# Mutating a minibinder against a Terriglobia SnoaL-like protein

The binder covers a β-sheet surface and adjoining loops on its target, a SnoaL-like domain-containing protein from Terriglobia. This surface mixes nonpolar side chains with histidines, arginines and two loop aspartates. The 77-residue minibinder meets it with helices 1 and 3.

Target sequence: MLRWLLVLLCAPLLFAQGDEVRKLLMDSQEAWNRADLVAFSSYYDDSPDTTFIGREVTHGGPKEVLARYRRGYPTPEKMGTLTFSEIEVRPLGDGYALAHGKFALKRTAAGGSDSTGRFTLVLRRTPQGWRIIHDHSS

Starting binder sequence: MRPGESEEEREERERRERSERYVRGDLIIVRAYLRDPSEESLRRAAAEQARFMSPEELREFLEALRRLLRIIRRDRQ

All structures and binding changes described here are computational predictions, not experimental observations. Each variant is built on the current lead, the best design so far, and compared with it.

## L27V

Binder Leu27, in helix 1, rests against target Arg90 and Leu98. With L27V, predicted binding is about on par with the starting design, which remains the lead. Valine touches target Leu92 instead, so one nonpolar contact may compensate for the others.

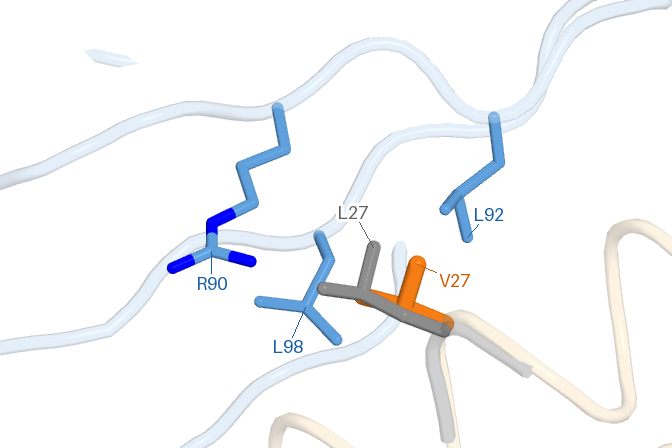
L27V near target Arg90, Leu92 and Leu98, with the old side chain gray, the new one orange and target residues blue. The close-ups each come from a single predicted structure, whose polar contacts are dashed; the text counts only contacts that most of the models share.

## L27Y

The same leucine becomes tyrosine. The predicted outcome is an improvement, and L27Y is carried forward. Tyr27 reaches target Arg90, Leu92 and Leu98 together, while binder Leu34 gains contact with target Asp94. The ring probably covers a patch that leucine and valine each cover only partly.

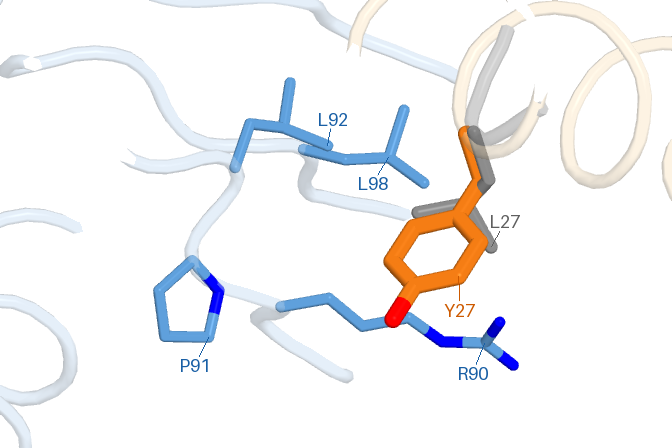
L27Y beside target Arg90, Pro91, Leu92 and Leu98.

## I72R

Binder Ile72, in helix 3, lies against target Tyr96. Under I72R, predicted affinity falls sharply, and isoleucine stays. Arginine only grazes Tyr96, and binder Arg16 and Asp26 lose target contacts. A flexible, charged side chain seems a poor replacement for compact nonpolar packing here.

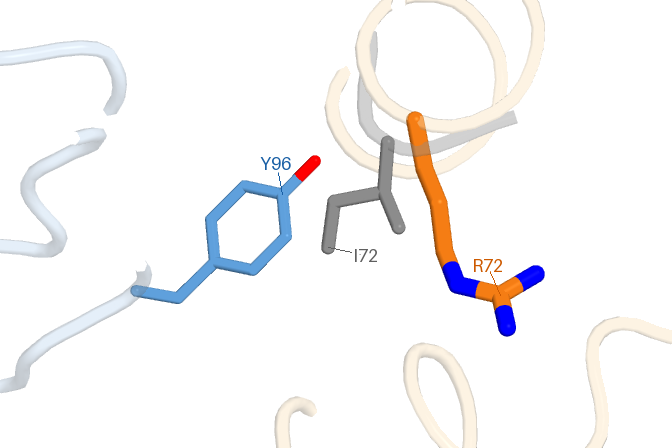
I72R beside target Tyr96.

## E63R and I71A

Binder Glu63 has no stable target contact, while Ile71 touches target Asp49 and Ile133. The sequence containing E63R and I71A is predicted to bind more tightly and becomes the current lead. Arg63 also lacks a steady partner, and Ala71 keeps both contacts. Binder Arg74 settles against target Pro48 and Asp49, although binder Asp26 loses its hydrogen bond to target His134. A smaller residue may ease the fit against this loop, but neither mutation can be credited alone.

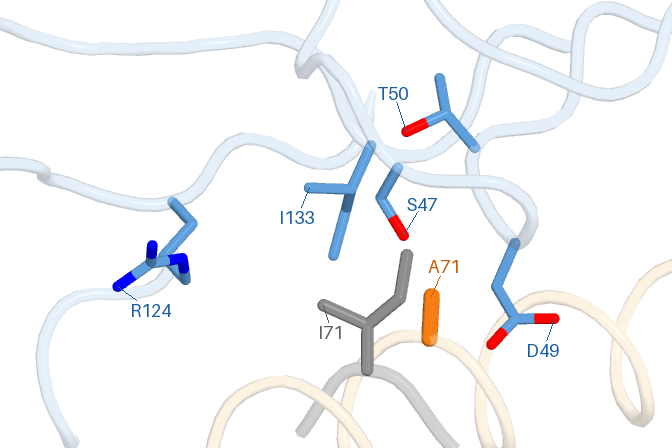
I71A near target Asp49, Arg124 and Ile133.

## R70G

Binder Arg70 lies against target Asp49. Placed in the current lead, R70G shifts predicted binding unfavorably and is dropped. Glycine makes no lasting contact, and binder Arg74 loses touch with target Pro48. Removing a positive charge near Asp49 and making the helix more flexible could both contribute.

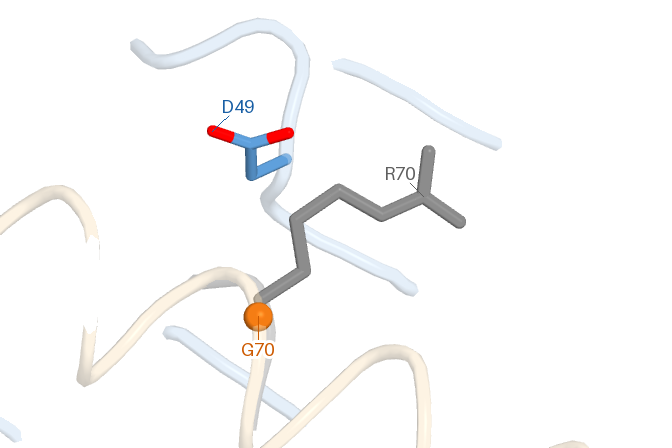
R70G beside target Asp49.

## D75A

Binder Asp75 hydrogen-bonds to target Tyr96 and forms a salt bridge with target Arg124. The D75A variant is modelled as roughly equal to the current lead and is not adopted. Alanine still touches Arg124 but loses both polar interactions, which may do little more than repay the cost of displacing water.

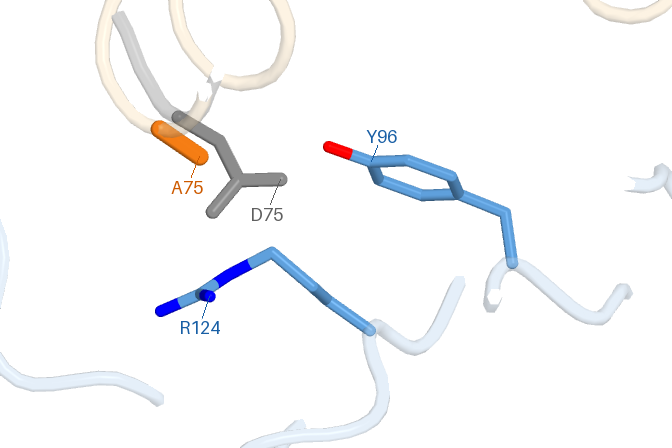
D75A near target Tyr96 and Arg124.

## E12Q and R74H

Binder Glu12 forms a salt bridge with target Arg118. Binder Arg74 forms another with target Asp49 and touches Pro48. With E12Q and R74H, the predicted outcome is a steep decline, and neither is kept. The variant cannot be placed reliably on the target, so its contacts are unknown. Weakening two charge pairs at once is a plausible cause, though their shares cannot be separated.

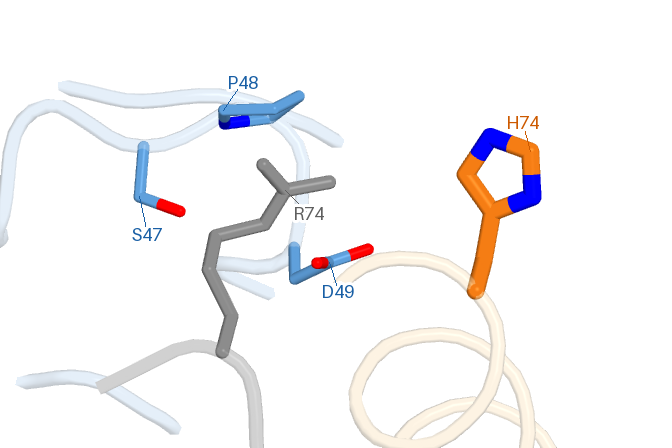
R74H near target Ser47, Pro48 and Asp49, with the variant superimposed on the earlier design's pose.

## A64G

Binder Ala64 only brushes target Ile53 and His134. Under A64G, predicted affinity rises, giving a new lead. Glycine itself makes little contact, but binder Leu65 now meets His134, and binder Arg67 gains contact with target Asp49 and a hydrogen bond to the Pro48 backbone. Although some contacts elsewhere lapse, removing the methyl group may let helix 3 seat better.

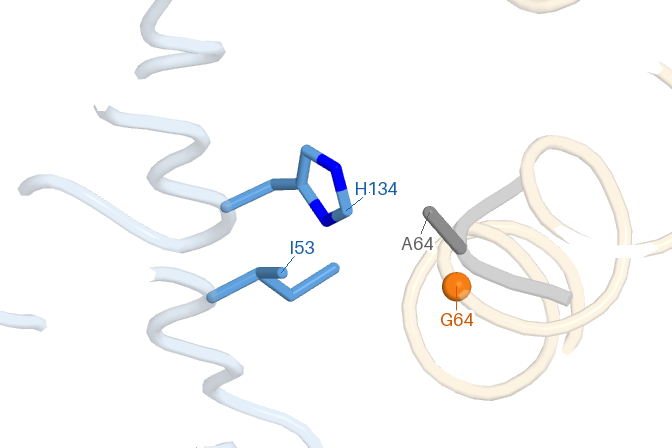
A64G near target Ile53 and His134.

## I28E

Binder Ile28 has no persistent contact with the target. The sequence containing I28E is predicted to bind more loosely and is set aside. Glutamate also stays off the target, yet contacts rearrange: binder Tyr27 loses target Leu98, binder Leu65 loses target His134, and binder Arg67 loses its backbone hydrogen bond. The effect is probably indirect, perhaps through altered packing of the binder's own helices.

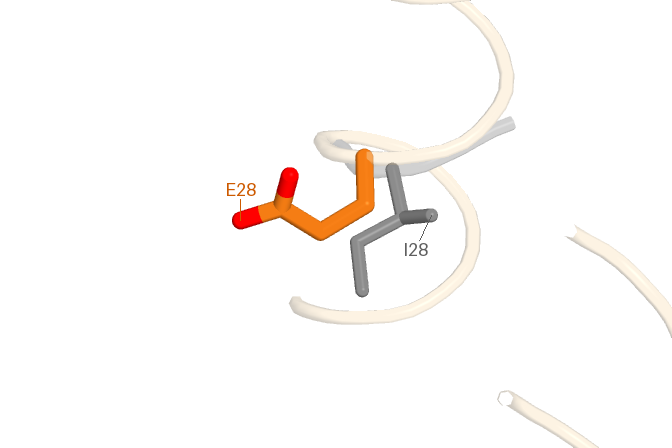
I28E, with no target residue close enough to show.

## S54P

Binder Ser54 sits in a loop without a steady target partner. Introducing S54P leaves predicted binding about where it was, and the lead stands. Proline likewise makes no stable contact, and binder Arg15 loses target Gly117. The loop apparently tolerates a stiffer residue.

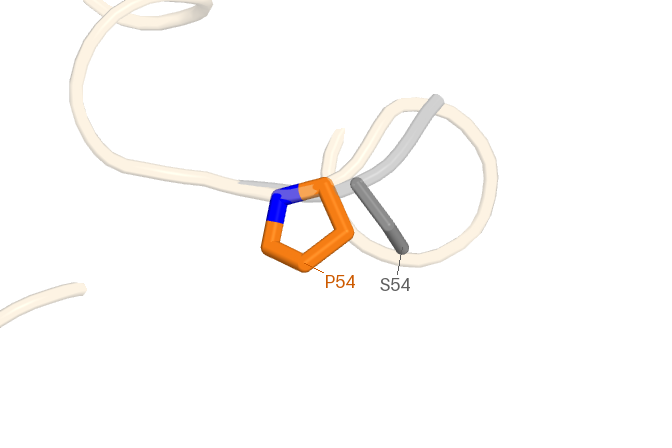
S54P, with no target residue near enough to be drawn.

## R16D

Binder Arg16 lies against the like-charged target Arg118. With R16D, the binder is expected to be on par with the current lead, so arginine stays. Asp16 forms a salt bridge with Arg118, but binder Glu12 loses its own. One charge pair appears simply to replace another.

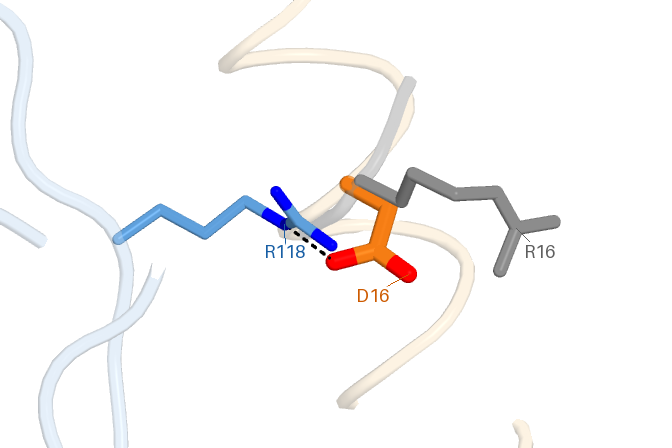
R16D beside target Arg118.

## Y27K

Binder Tyr27, which spans target Arg90, Leu92 and Leu98, becomes lysine. The predicted result is a large decline in binding, and tyrosine is retained. No reliable bound arrangement emerges. Lysine presumably covers the leucines poorly and brings a positive charge close to Arg90.

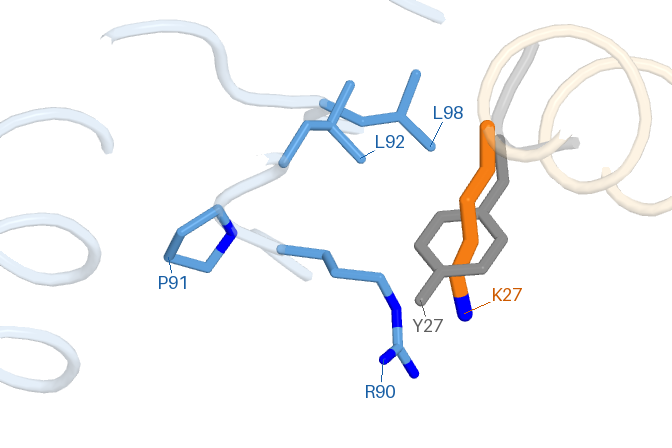
Y27K with target Arg90, Pro91, Leu92 and Leu98.

## Y22E and R67A

Binder Tyr22 rests on target His136. Binder Arg67 touches target Asp49 and hydrogen-bonds to His59 and the Pro48 backbone. Under Y22E and R67A, computed affinity drops steeply, and both are discarded. Glu22 touches target Thr120 and hydrogen-bonds to His136, whereas Ala67 reaches only target Thr51. Binder Tyr27, Leu65 and Leu68 each lose a contact. The cost could come from the missing ring, the missing arginine hydrogen bonds, or both.

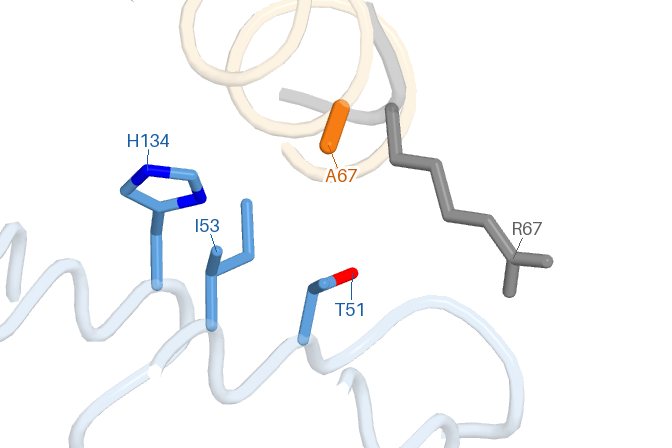
R67A near target Thr51, Ile53 and His134, with the old binder superimposed on the new pose.

## Y27L and L68V

Binder Tyr27 covers target Arg90, Leu92 and Leu98, and binder Leu68 sits against target Val122, Ile133 and His134. The sequence containing Y27L and L68V is predicted to bind far more loosely and is not kept. Leu27 misses Leu92, and the shorter Val68 misses Ile133. The earlier L27Y result suggests that the reversal explains some of the loss. Valine, which also favors helices less than leucine, may add to it.

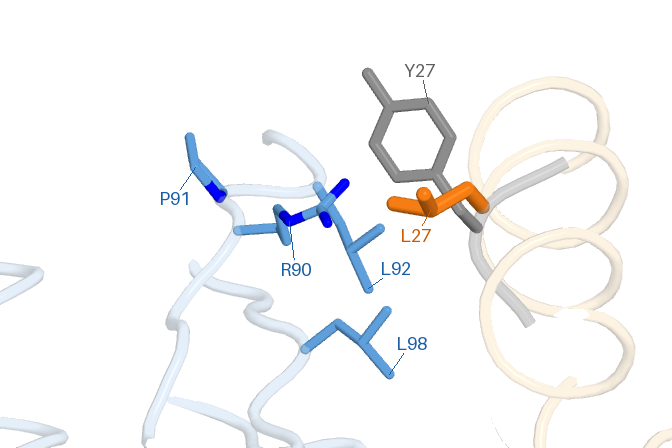
Y27L beside target Arg90, Pro91, Leu92 and Leu98.

## R31E and G64E

Binder Arg31 grazes target Leu92, and binder Gly64 lightly touches target Thr51, Ile53 and His134. Together, R31E and G64E shift predicted binding strongly for the worse, and the lead is unchanged. Glu31 has no stable partner. Glu64 presses against Thr51 and Ile53 and hydrogen-bonds to target His59, but binder Leu65 loses His134. Bulk at position 64 may undo the seating that glycine allows, although R31E could also be responsible.

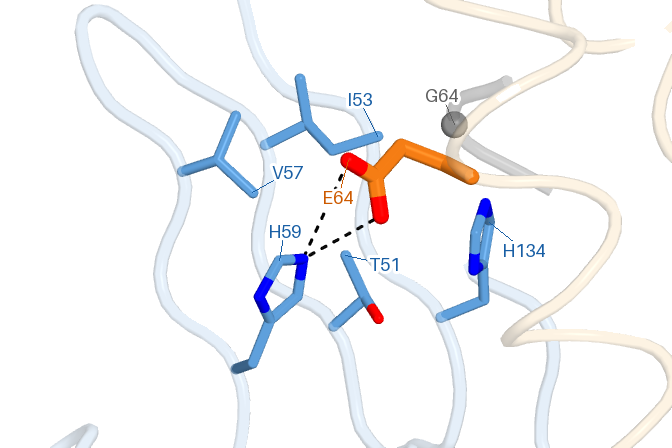
G64E among target Thr51, Ile53, His59 and His134.

## R67H

Binder Arg67, which engages target Pro48, Asp49 and His59, becomes histidine. Predicted binding is about level with the current lead, which is retained. His67 keeps the Asp49 contact and the His59 hydrogen bond but loses the bond to the Pro48 backbone, suggesting that this last interaction is dispensable.

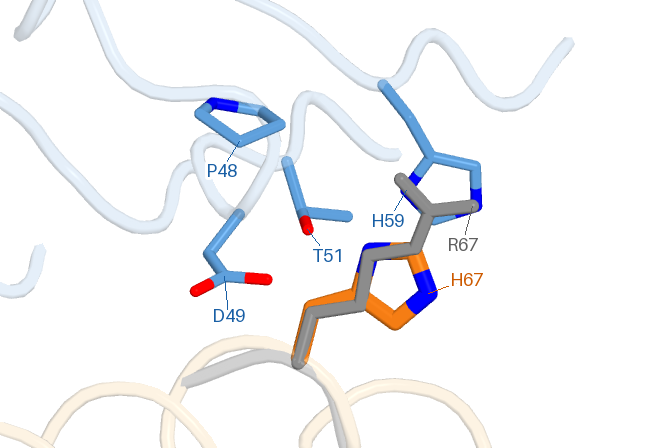
R67H near target Pro48, Asp49, Thr51 and His59.

## The final design

The best design carries L27Y, E63R, A64G and I71A. It is predicted to bind far better than the starting design, and its interface is modelled with confidence.

Final binder sequence: MRPGESEEEREERERRERSERYVRGDYIIVRAYLRDPSEESLRRAAAEQARFMSPEELREFLRGLRRLLRAIRRDRQ

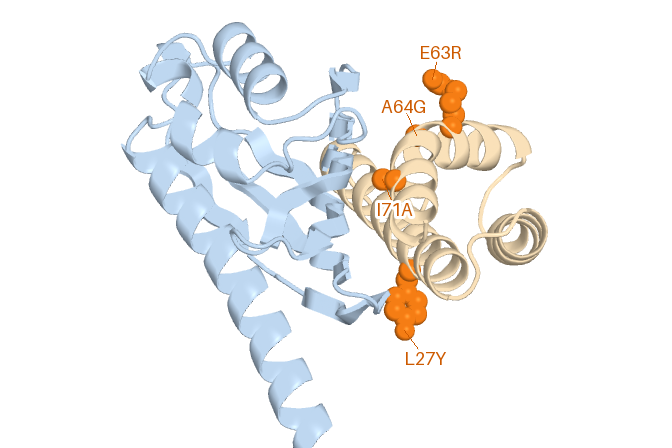
The final complex, with the target pale blue, the binder pale orange and side chains that differ from the start as orange spheres.

## What the predictions favor

The predictions favor broad nonpolar coverage of the sheet. On helix 1, this means tyrosine at binder position 27, spanning target Arg90, Leu92 and Leu98. On helix 3, it means isoleucine at 72 against target Tyr96, and probably leucine at 68 against target Val122, Ile133 and His134. Glycine is favored at binder position 64, while alanine at 71 is supported only together with Arg63.

Around this core, the favored binder keeps Arg70 and probably Arg74 near target Asp49, and either arginine or histidine at 67 to hydrogen-bond with target His59. It also pairs an acidic residue with target Arg118, where a second acid brings no predicted gain. The polar contacts of binder Asp75 appear optional.

The predictions argue against positive charge at binder positions 27 and 72, glycine at 70 and possibly bulk at 64. They also disfavor glutamate at 28, even though that position makes no steady contact with the target.